# Side-chain swaps in a minibinder against a SpoIIAA-like protein

The target was a SpoIIAA-like protein from Pontibacter.

Target sequence: MNHYKDNYCHISYLPDTNQIYLKWHLPPCESKLIHCYEKGFEMAIKNQAVSWVTDNSIGFQPDLSMQRALAQLAASRMKYTSLKRFARVTPMDVFQELLTHKILNQINDLTVTTIEYEVFHNSKDAQVWCAQLNLLSVN

Starting binder sequence: DPEAFLRGLTPEQRAELQRFLRQALPHLQRLAARTGDPEVVEAVAAIEDYLRDPRSPSNKGFLLRAYKILQN

Co-folded model of the target and the binder:
């Protein structure tokens, strides 16, 4: 499976950069959030993706229940992935950046696997940063 | 009132806020370096100031909003 699409999100595996790209088009409820991330993790595991970009340029803010559920899902799935870098695209909003760090800290507290992560204000920069793994892995 | 709010934090809440900001700081510093975005630069300065002297932060409004992110 290299694609998943519904009214809320589109998830693609990008083989040229070995990357999962998830774009939110509409703010999800909790059950839809978890469903979409489950599809993304299934795709990441199957394809041994090394990077993941979540494009939240629409700027939805998950509530506390969604944050907890996402962190628990990620913690339970991360060890089965090959992921090394995660990037989140957010609007130009420092507090959205802080939210990303909150969620990633919760995941890191629940796992033995450490993932390198950064926040970007556009998807091109996020994808370029993730693709640098391929340049580093040449050796 | 940011000042009254910060005074009302329990020791555990204060430690949680400090840990959160300490972990976020290097990411914001790199973002500031990449973009030069004035809002990000100001956020970095506010965090550095708070972590240097938590009893006398210069930007209490930023800290209140950061704490609301941490709680929400």
């Amino acid at each position: 499976m290299n694609h998943y699409k519904d009214n809320y999100c589109h998830i693609s595996y990008l083989p040229d950069t070995n990357q999962i790209y998830l774009k939110w088009h509409l703010p999800p409820c909790e059950s839809k959030l978890i469903h979409c991330y489950e599809k993304g993790f299934e795709m990441a595991i199957k394809n041994q993706a090394v990077s993941w970009v979540t494009d939240n340029s629409i700027g939805f803010q998950p509530d506390l229940s969604m944050q907890r559920a996402l962190a628990q899902l990620a913690a339970s799935r991360m060890k089965y992935t090959s992921l090394k870098r995660f990037a989140r695209v957010t609007p130009m909003d420092v507090f959205q950046e802080l939210l990303t760090h909150k969620i990633l800290n919760q995941i890191n507290d629940l796992t033995v696997t450490t993932i390198e992560y950064e926040v970007f204000h556009n998807s091109k920069d996020a994808q370029v940063w993730c693709a640098q793994l391929n340049l580093l892995s040449v050796n | 009132d940011p000042e009254a709010f910060l005074r009302g934090l329990t020791p555990e809440q204060r430690a949680e806020l400090q840990r959160f900001l300490r972990q976020a700081l290097p990411h914001l510093q790199r973002l500031a370096a990449r973009t030069g975005d004035p809002e990000v630069v100001e956020a970095v300065a506010a965090i550095e100031d708070y972590l240097r002297d938590p009893r006398s932060p210069s930007n209490k409004g930023f800290l209140l909003r950061a704490y609301k992110i941490l709680q929400n």

All structures and binding effects here were computed rather than measured, and could be mistaken.

## Trial 1: R65K+I69Y

In binder helix 4, R65 lay against target F95, while I69 touched target F95, L98 and L99 and hydrogen-bonded through its backbone to K102. Predicted binding was greatly reduced. The model could not place the variant reliably, leaving no new contacts to interpret and no way to separate the two swaps.

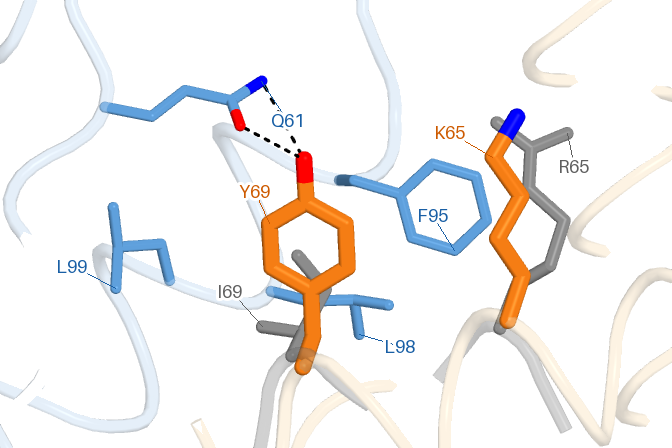
R65K+I69Y with target Q61, F95, L98 and L99; old side chains are gray, new ones orange and target residues blue. Only one of the repeated predictions is pictured each time, with dashes for its possible hydrogen bonds; only those that persist from model to model count as bonds in the text.

## Trial 2: R65T

Threonine replaced the binder arginine that rested on target F95. The variant scored far below the parent sequence, still the starting design. T65 continued to touch F95, but binder L70 lost its backbone hydrogen bond to target K102. A short, branched side chain probably could not cover the aromatic ring as arginine did.

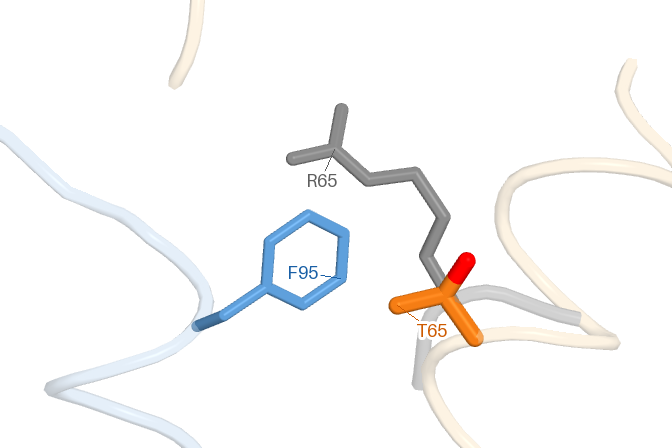
R65T beside target F95.

## Trial 3: R65Q+L70Y

Both swaps fell in helix 4, where R65 met target F95 and the L70 backbone bonded to target K102. Predicted affinity was lower. Q65 stayed against F95, whereas Y70 only grazed K102. The missing hydrogen bond, the loss of arginine, or both may have been responsible.

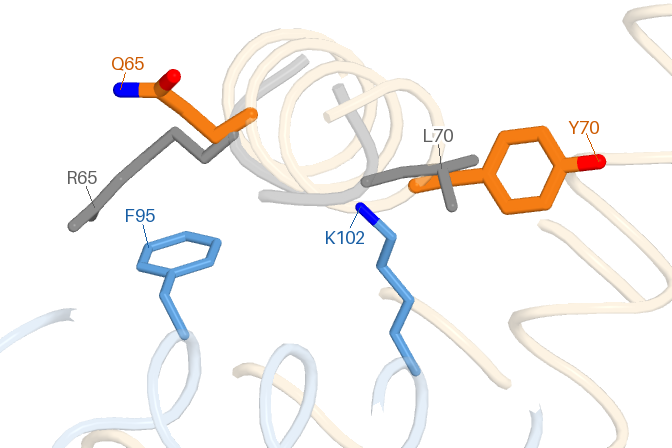
R65Q+L70Y with target F95 and K102.

## Trial 4: L31Y+A43I

Larger residues replaced L31, which touched target E97 from helix 2, and A43, which touched target V94 from helix 3. The calculation strongly disfavored the pair. Y31 contacted target E97 and H121 and hydrogen-bonded to H121 and the D93 backbone, and I43 remained on V94. However, binder D37 left target M92, and binder L70 lost its bond to target K102. The added bulk may have shifted the binder enough to outweigh the new bonds.

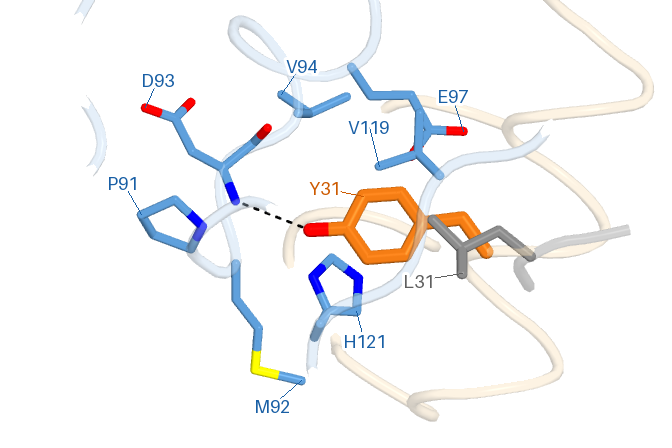
L31Y among target residues including D93, E97 and H121.

## Trial 5: A24L+L70I

Binder A24, in helix 2, sat against target H101, and binder L70 made a backbone bond to target K102. By the model, the double swap was much less likely to bind. L24 reached target E97 and L98 as well as H101, but I70 hardly met K102. Leucine may have crowded a spot suited to alanine, although its effect was not isolated.

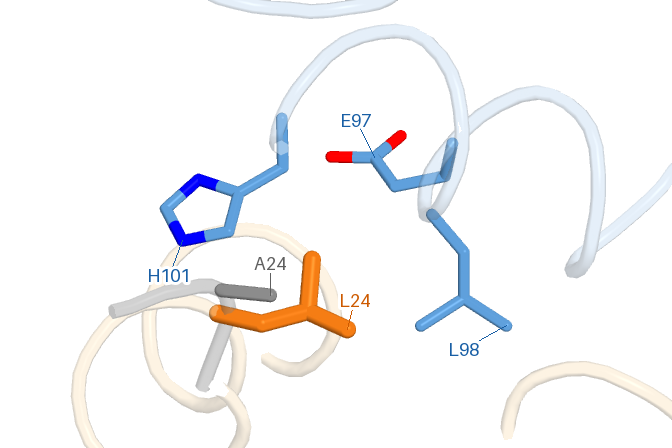
A24L with target E97, L98 and H101.

## Trial 6: D37S+L64Q

D37, in a binder loop, touched target M92, while binder L64 in helix 4 had no lasting contact with the target. Predicted binding was improved, and both swaps entered the parent sequence. S37 still touched M92 and Q64 stayed off the interface, so the contacts did not explain the gain. Removing a negative charge near an acidic stretch of the target was one possible cause.

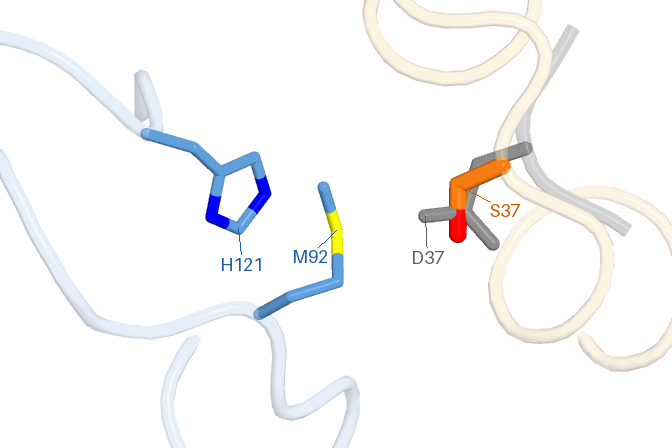
D37S near target M92 and H121.

## Trial 7: F20V+I69L

F20 in helix 2 lay across target L98, H101 and K102. Binder I69 covered target F95, L98 and L99, with its backbone bonded to K102. This pair scored far below the parent sequence, and no dependable bound arrangement emerged. Both replacements were hydrophobic, suggesting that size or shape also mattered at one or both positions.

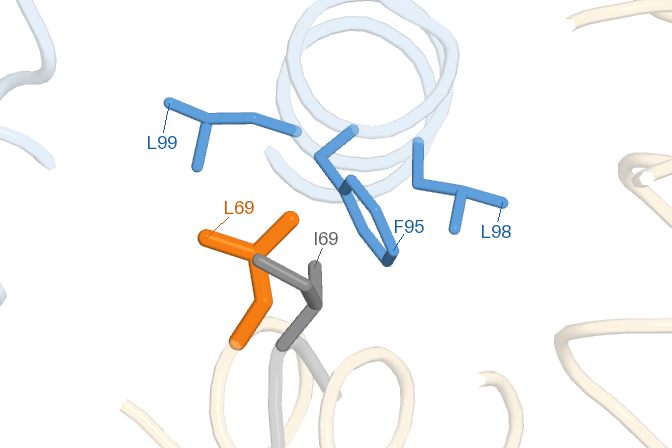
I69L with target F95, L98 and L99.

## Trial 8: Q23R+V41I

Q23 in helix 2 hydrogen-bonded to target N105, and V41 in helix 3 made no consistent target contact. The calculation favored the swaps, and both were carried forward. R23 lay along N105 and formed a salt bridge with target D109. I41 stayed out of contact, while binder F62 exchanged target V94 for L98. The new charge pair was a plausible source of the gain, though I41 could have helped by adjusting the binder's own packing.

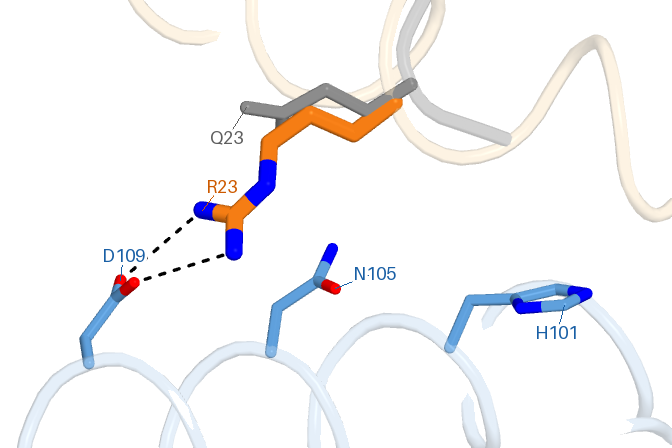
Q23R with target H101, N105 and D109.

## Trial 9: A43G+F62Y

Binder A43 touched target V94, and F62 in helix 4 rested on target F95 and L98. Predicted affinity was much lower. G43 lost contact with the target, and Y62 met V94 and F95 but not L98. Binder T35 gained target M92, while binder H27 lost its bond to the backbone of target Y117. Glycine may have loosened helix 3, or the tyrosine hydroxyl may have suited the nonpolar patch poorly.

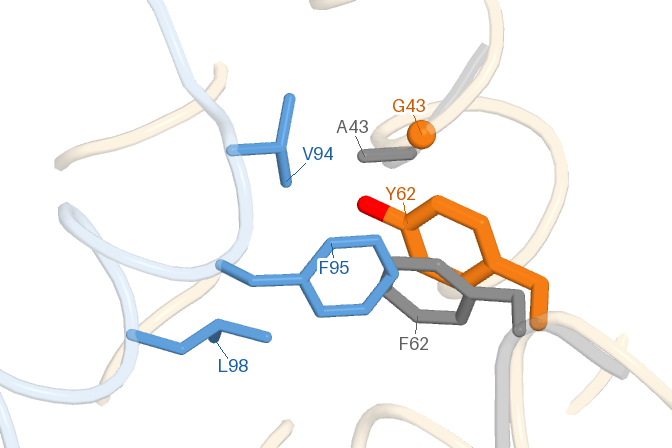
A43G+F62Y with target V94, F95 and L98.

## Trial 10: R30K+R65S

Two binder arginines were replaced: R30 in helix 2, salt-bridged to target E118, and R65, lying on target F95. The result scored below the parent sequence. K30 preserved the salt bridge and S65 still touched F95, so the contacts offered no clear explanation. Given the earlier R65T result, losing R65 was a reasonable suspect.

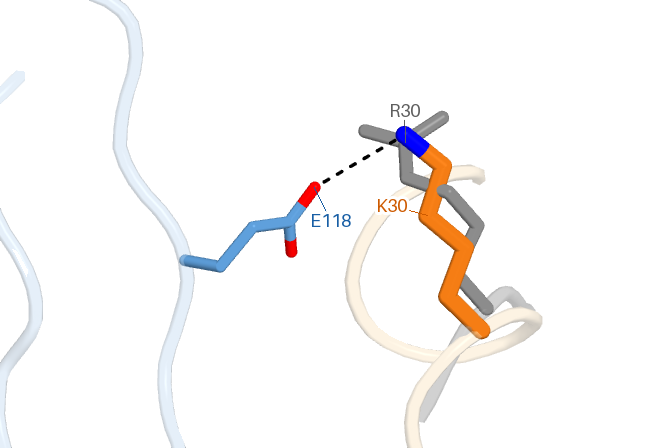
R30K beside target E118.

## Trial 11: R65M+A66R

These neighbors in helix 4 faced the same patch, with R65 against target F95 and A66 just brushing F95 and L98. The model judged the variant far less likely to bind and gave it no trustworthy position on the target. A long, charged residue at 66 may not have fitted beside that hydrophobic surface, but removing R65 could also have accounted for the drop.

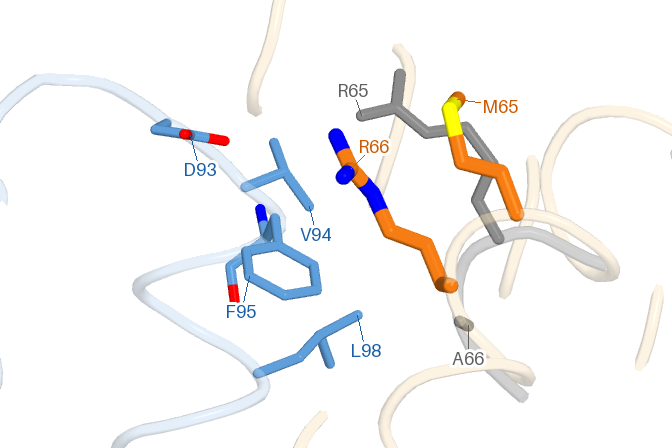
R65M+A66R with target D93, V94, F95 and L98.

## Trial 12: L31S

In the parent sequence, binder L31 now pressed against target E97 and H121. With serine there, predicted binding was greatly improved, and the swap was kept. S31 hydrogen-bonded to E97, and binder T35 picked up a contact with target M92. A small hydroxyl group probably suited the glutamate better than a nonpolar leucine did, and may have let this end of helix 2 settle closer.

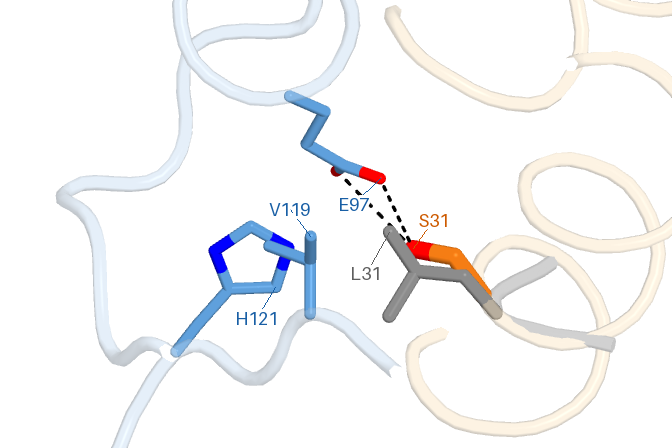
L31S with target E97, V119 and H121.

## Trial 13: S31R+R65I

This trial changed the binder serine bonded to target E97 and the arginine covering target F95. Predicted binding was reduced. R31 formed a salt bridge with E97, binder R34 gained one with target E118, and I65 stayed on F95, but binder T35 and S37 both lost target M92. The long R31 may have held that region away despite its complementary charge, although R65I confounded this reading.

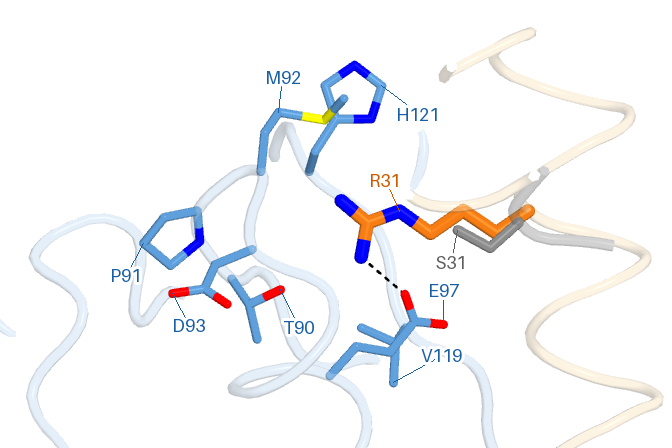
S31R among target residues including M92, E97 and H121.

## Trial 14: R65Y

Tyrosine took the place of binder R65, opposite target F95. The single swap was strongly disfavored by the calculation. Y65 still contacted F95, so contact alone did not explain the difference. Together with R65T, this suggested a need for arginine's flexible stem and flat, positive tip, perhaps for a cation–π interaction with the ring.

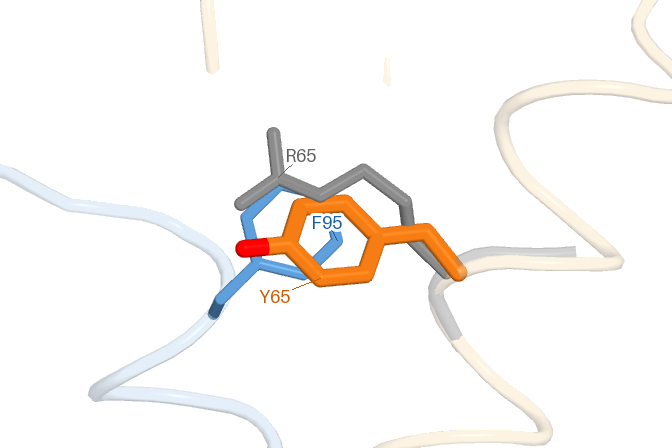
R65Y beside target F95.

## Trial 15: F20L+E39S

Binder F20 spanned target L98, H101 and K102. E39 in helix 3 touched target D93 and V94 and bonded to the V94 backbone, despite sharing D93's negative charge. Predicted affinity was lower after the swaps. L20 scarcely reached K102, and S39 scarcely reached V94. Binder F62 and I69 both lost L98, and I69 lost its backbone bond to K102. Any relief of charge repulsion was apparently outweighed by lost packing and hydrogen bonds.

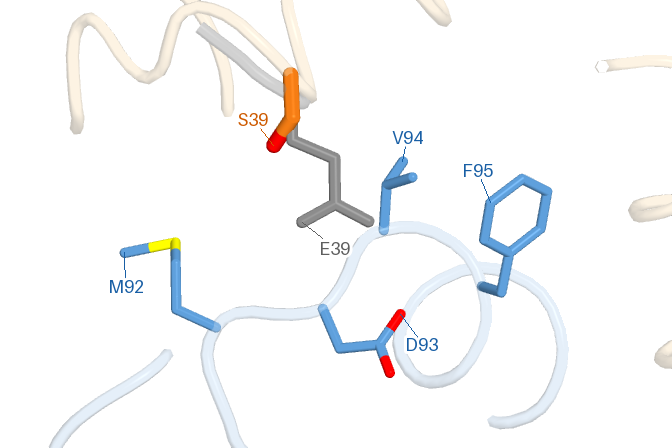
E39S with target M92, D93, V94 and F95.

## Trial 16: R30N+L70Q

Binder R30 paired with target E118, and the binder's L70 backbone bonded to target K102. The variant scored below the parent sequence. N30 and Q70 kept only glancing contact with those partners. Binder R34 took up a salt bridge to E118 and binder N72 a backbone bond to K102, but these substitutes seemingly did not fully compensate.

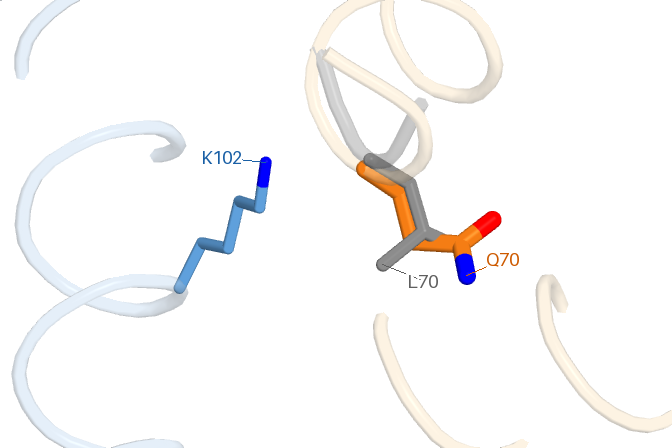
L70Q beside target K102.

## Trial 17: N72F

The binder's last residue, N72, made a backbone hydrogen bond to target Q67. Predicted binding was essentially unchanged with phenylalanine, and the parent sequence was retained. F72 found no stable partner. Binder L70 gained packing on target L98 and K102, and binder Q71 on target L64. Meanwhile, binder A24 lost target H101 and binder I69 lost target L98 and L99. These changes may have roughly canceled.

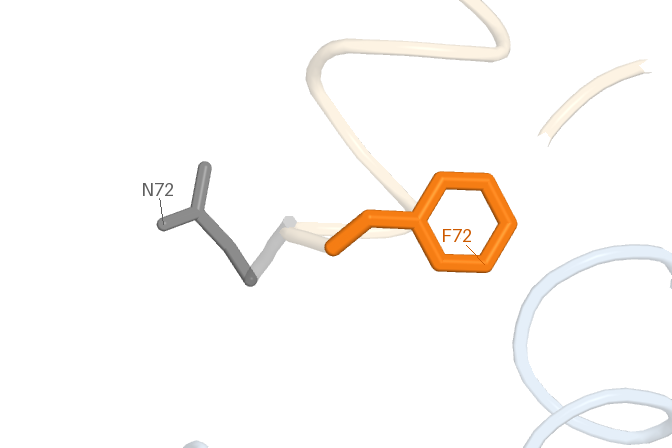
N72F, with the old binder overlaid on the new pose and no target residue near enough to draw.

## Trial 18: F20D+F62D

Aspartates replaced two binder phenylalanines: F20, on target L98, H101 and K102, and F62, on target F95 and L98. By the model, binding became much less likely. D20 made no persistent contact and D62 only skimmed F95. Binder E39 lost target D93 and its bond to V94, although binder L70 gained packing against K102. Short, charged side chains were probably poor cover for this largely hydrophobic surface.

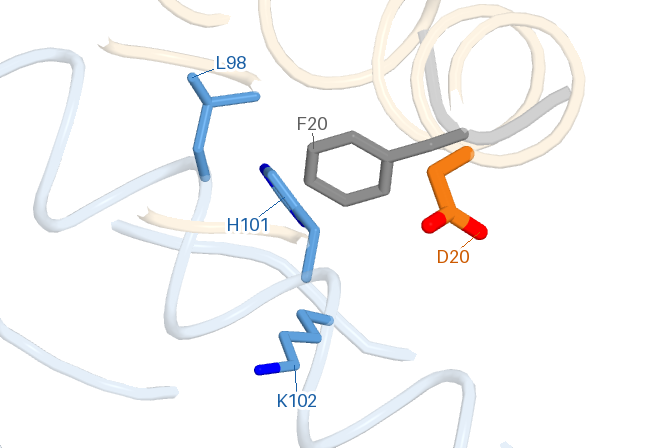
F20D with target L98, H101 and K102.

## The final design

The best design came from trial 12 and carried Q23R+L31S+D37S+V41I+L64Q. It scored far above the starting design, and its interface was predicted with confidence.

Final binder sequence: DPEAFLRGLTPEQRAELQRFLRRALPHLQRSAARTGSPEVIEAVAAIEDYLRDPRSPSNKGFLQRAYKILQN

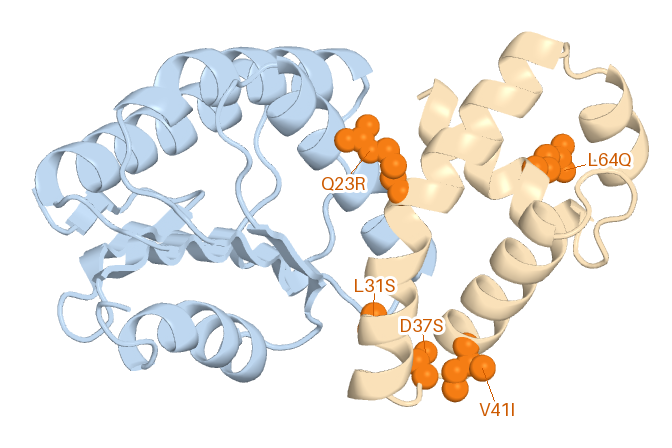
The final complex, with the target pale blue, the binder pale orange and side chains that differ from the start as orange spheres.

## What this target wants from a binder

The predictions favored hydrophobic cover for the target helix bearing V94, F95, L98 and L99, supplied by binder F20, F62 and I69, with small alanines at 43 and 24 against target V94 and H101. Every trial that changed these positions lowered predicted binding, although each involved two swaps. The evidence for binder R65 against target F95 was more direct: both single replacements were strongly disfavored, and no pair that removed it matched its parent sequence.

Along helix 2, the calculation favored polar partners for the target's acidic residues. The clearest gain came from a small hydrogen-bonding serine at binder position 31, facing target E97. Binder R23 and R30 reached target D109 and E118, though neither was tested alone. Binder H27 and R34, never varied, hydrogen-bonded to the target strand from Y117 to V119. Elsewhere, the favored design held T35 and S37 against target M92, E39 bonded to the target's V94 backbone, and the I69 and L70 backbones bonded to target K102.

The predictions argued against replacing binder R65 and, less certainly, against shrinking or charging F20 and F62, enlarging positions 24, 31, 43 and 66, or exchanging L70. Extra contacts from a larger side chain did not ensure higher predicted affinity, and they often came with losses elsewhere in the interface.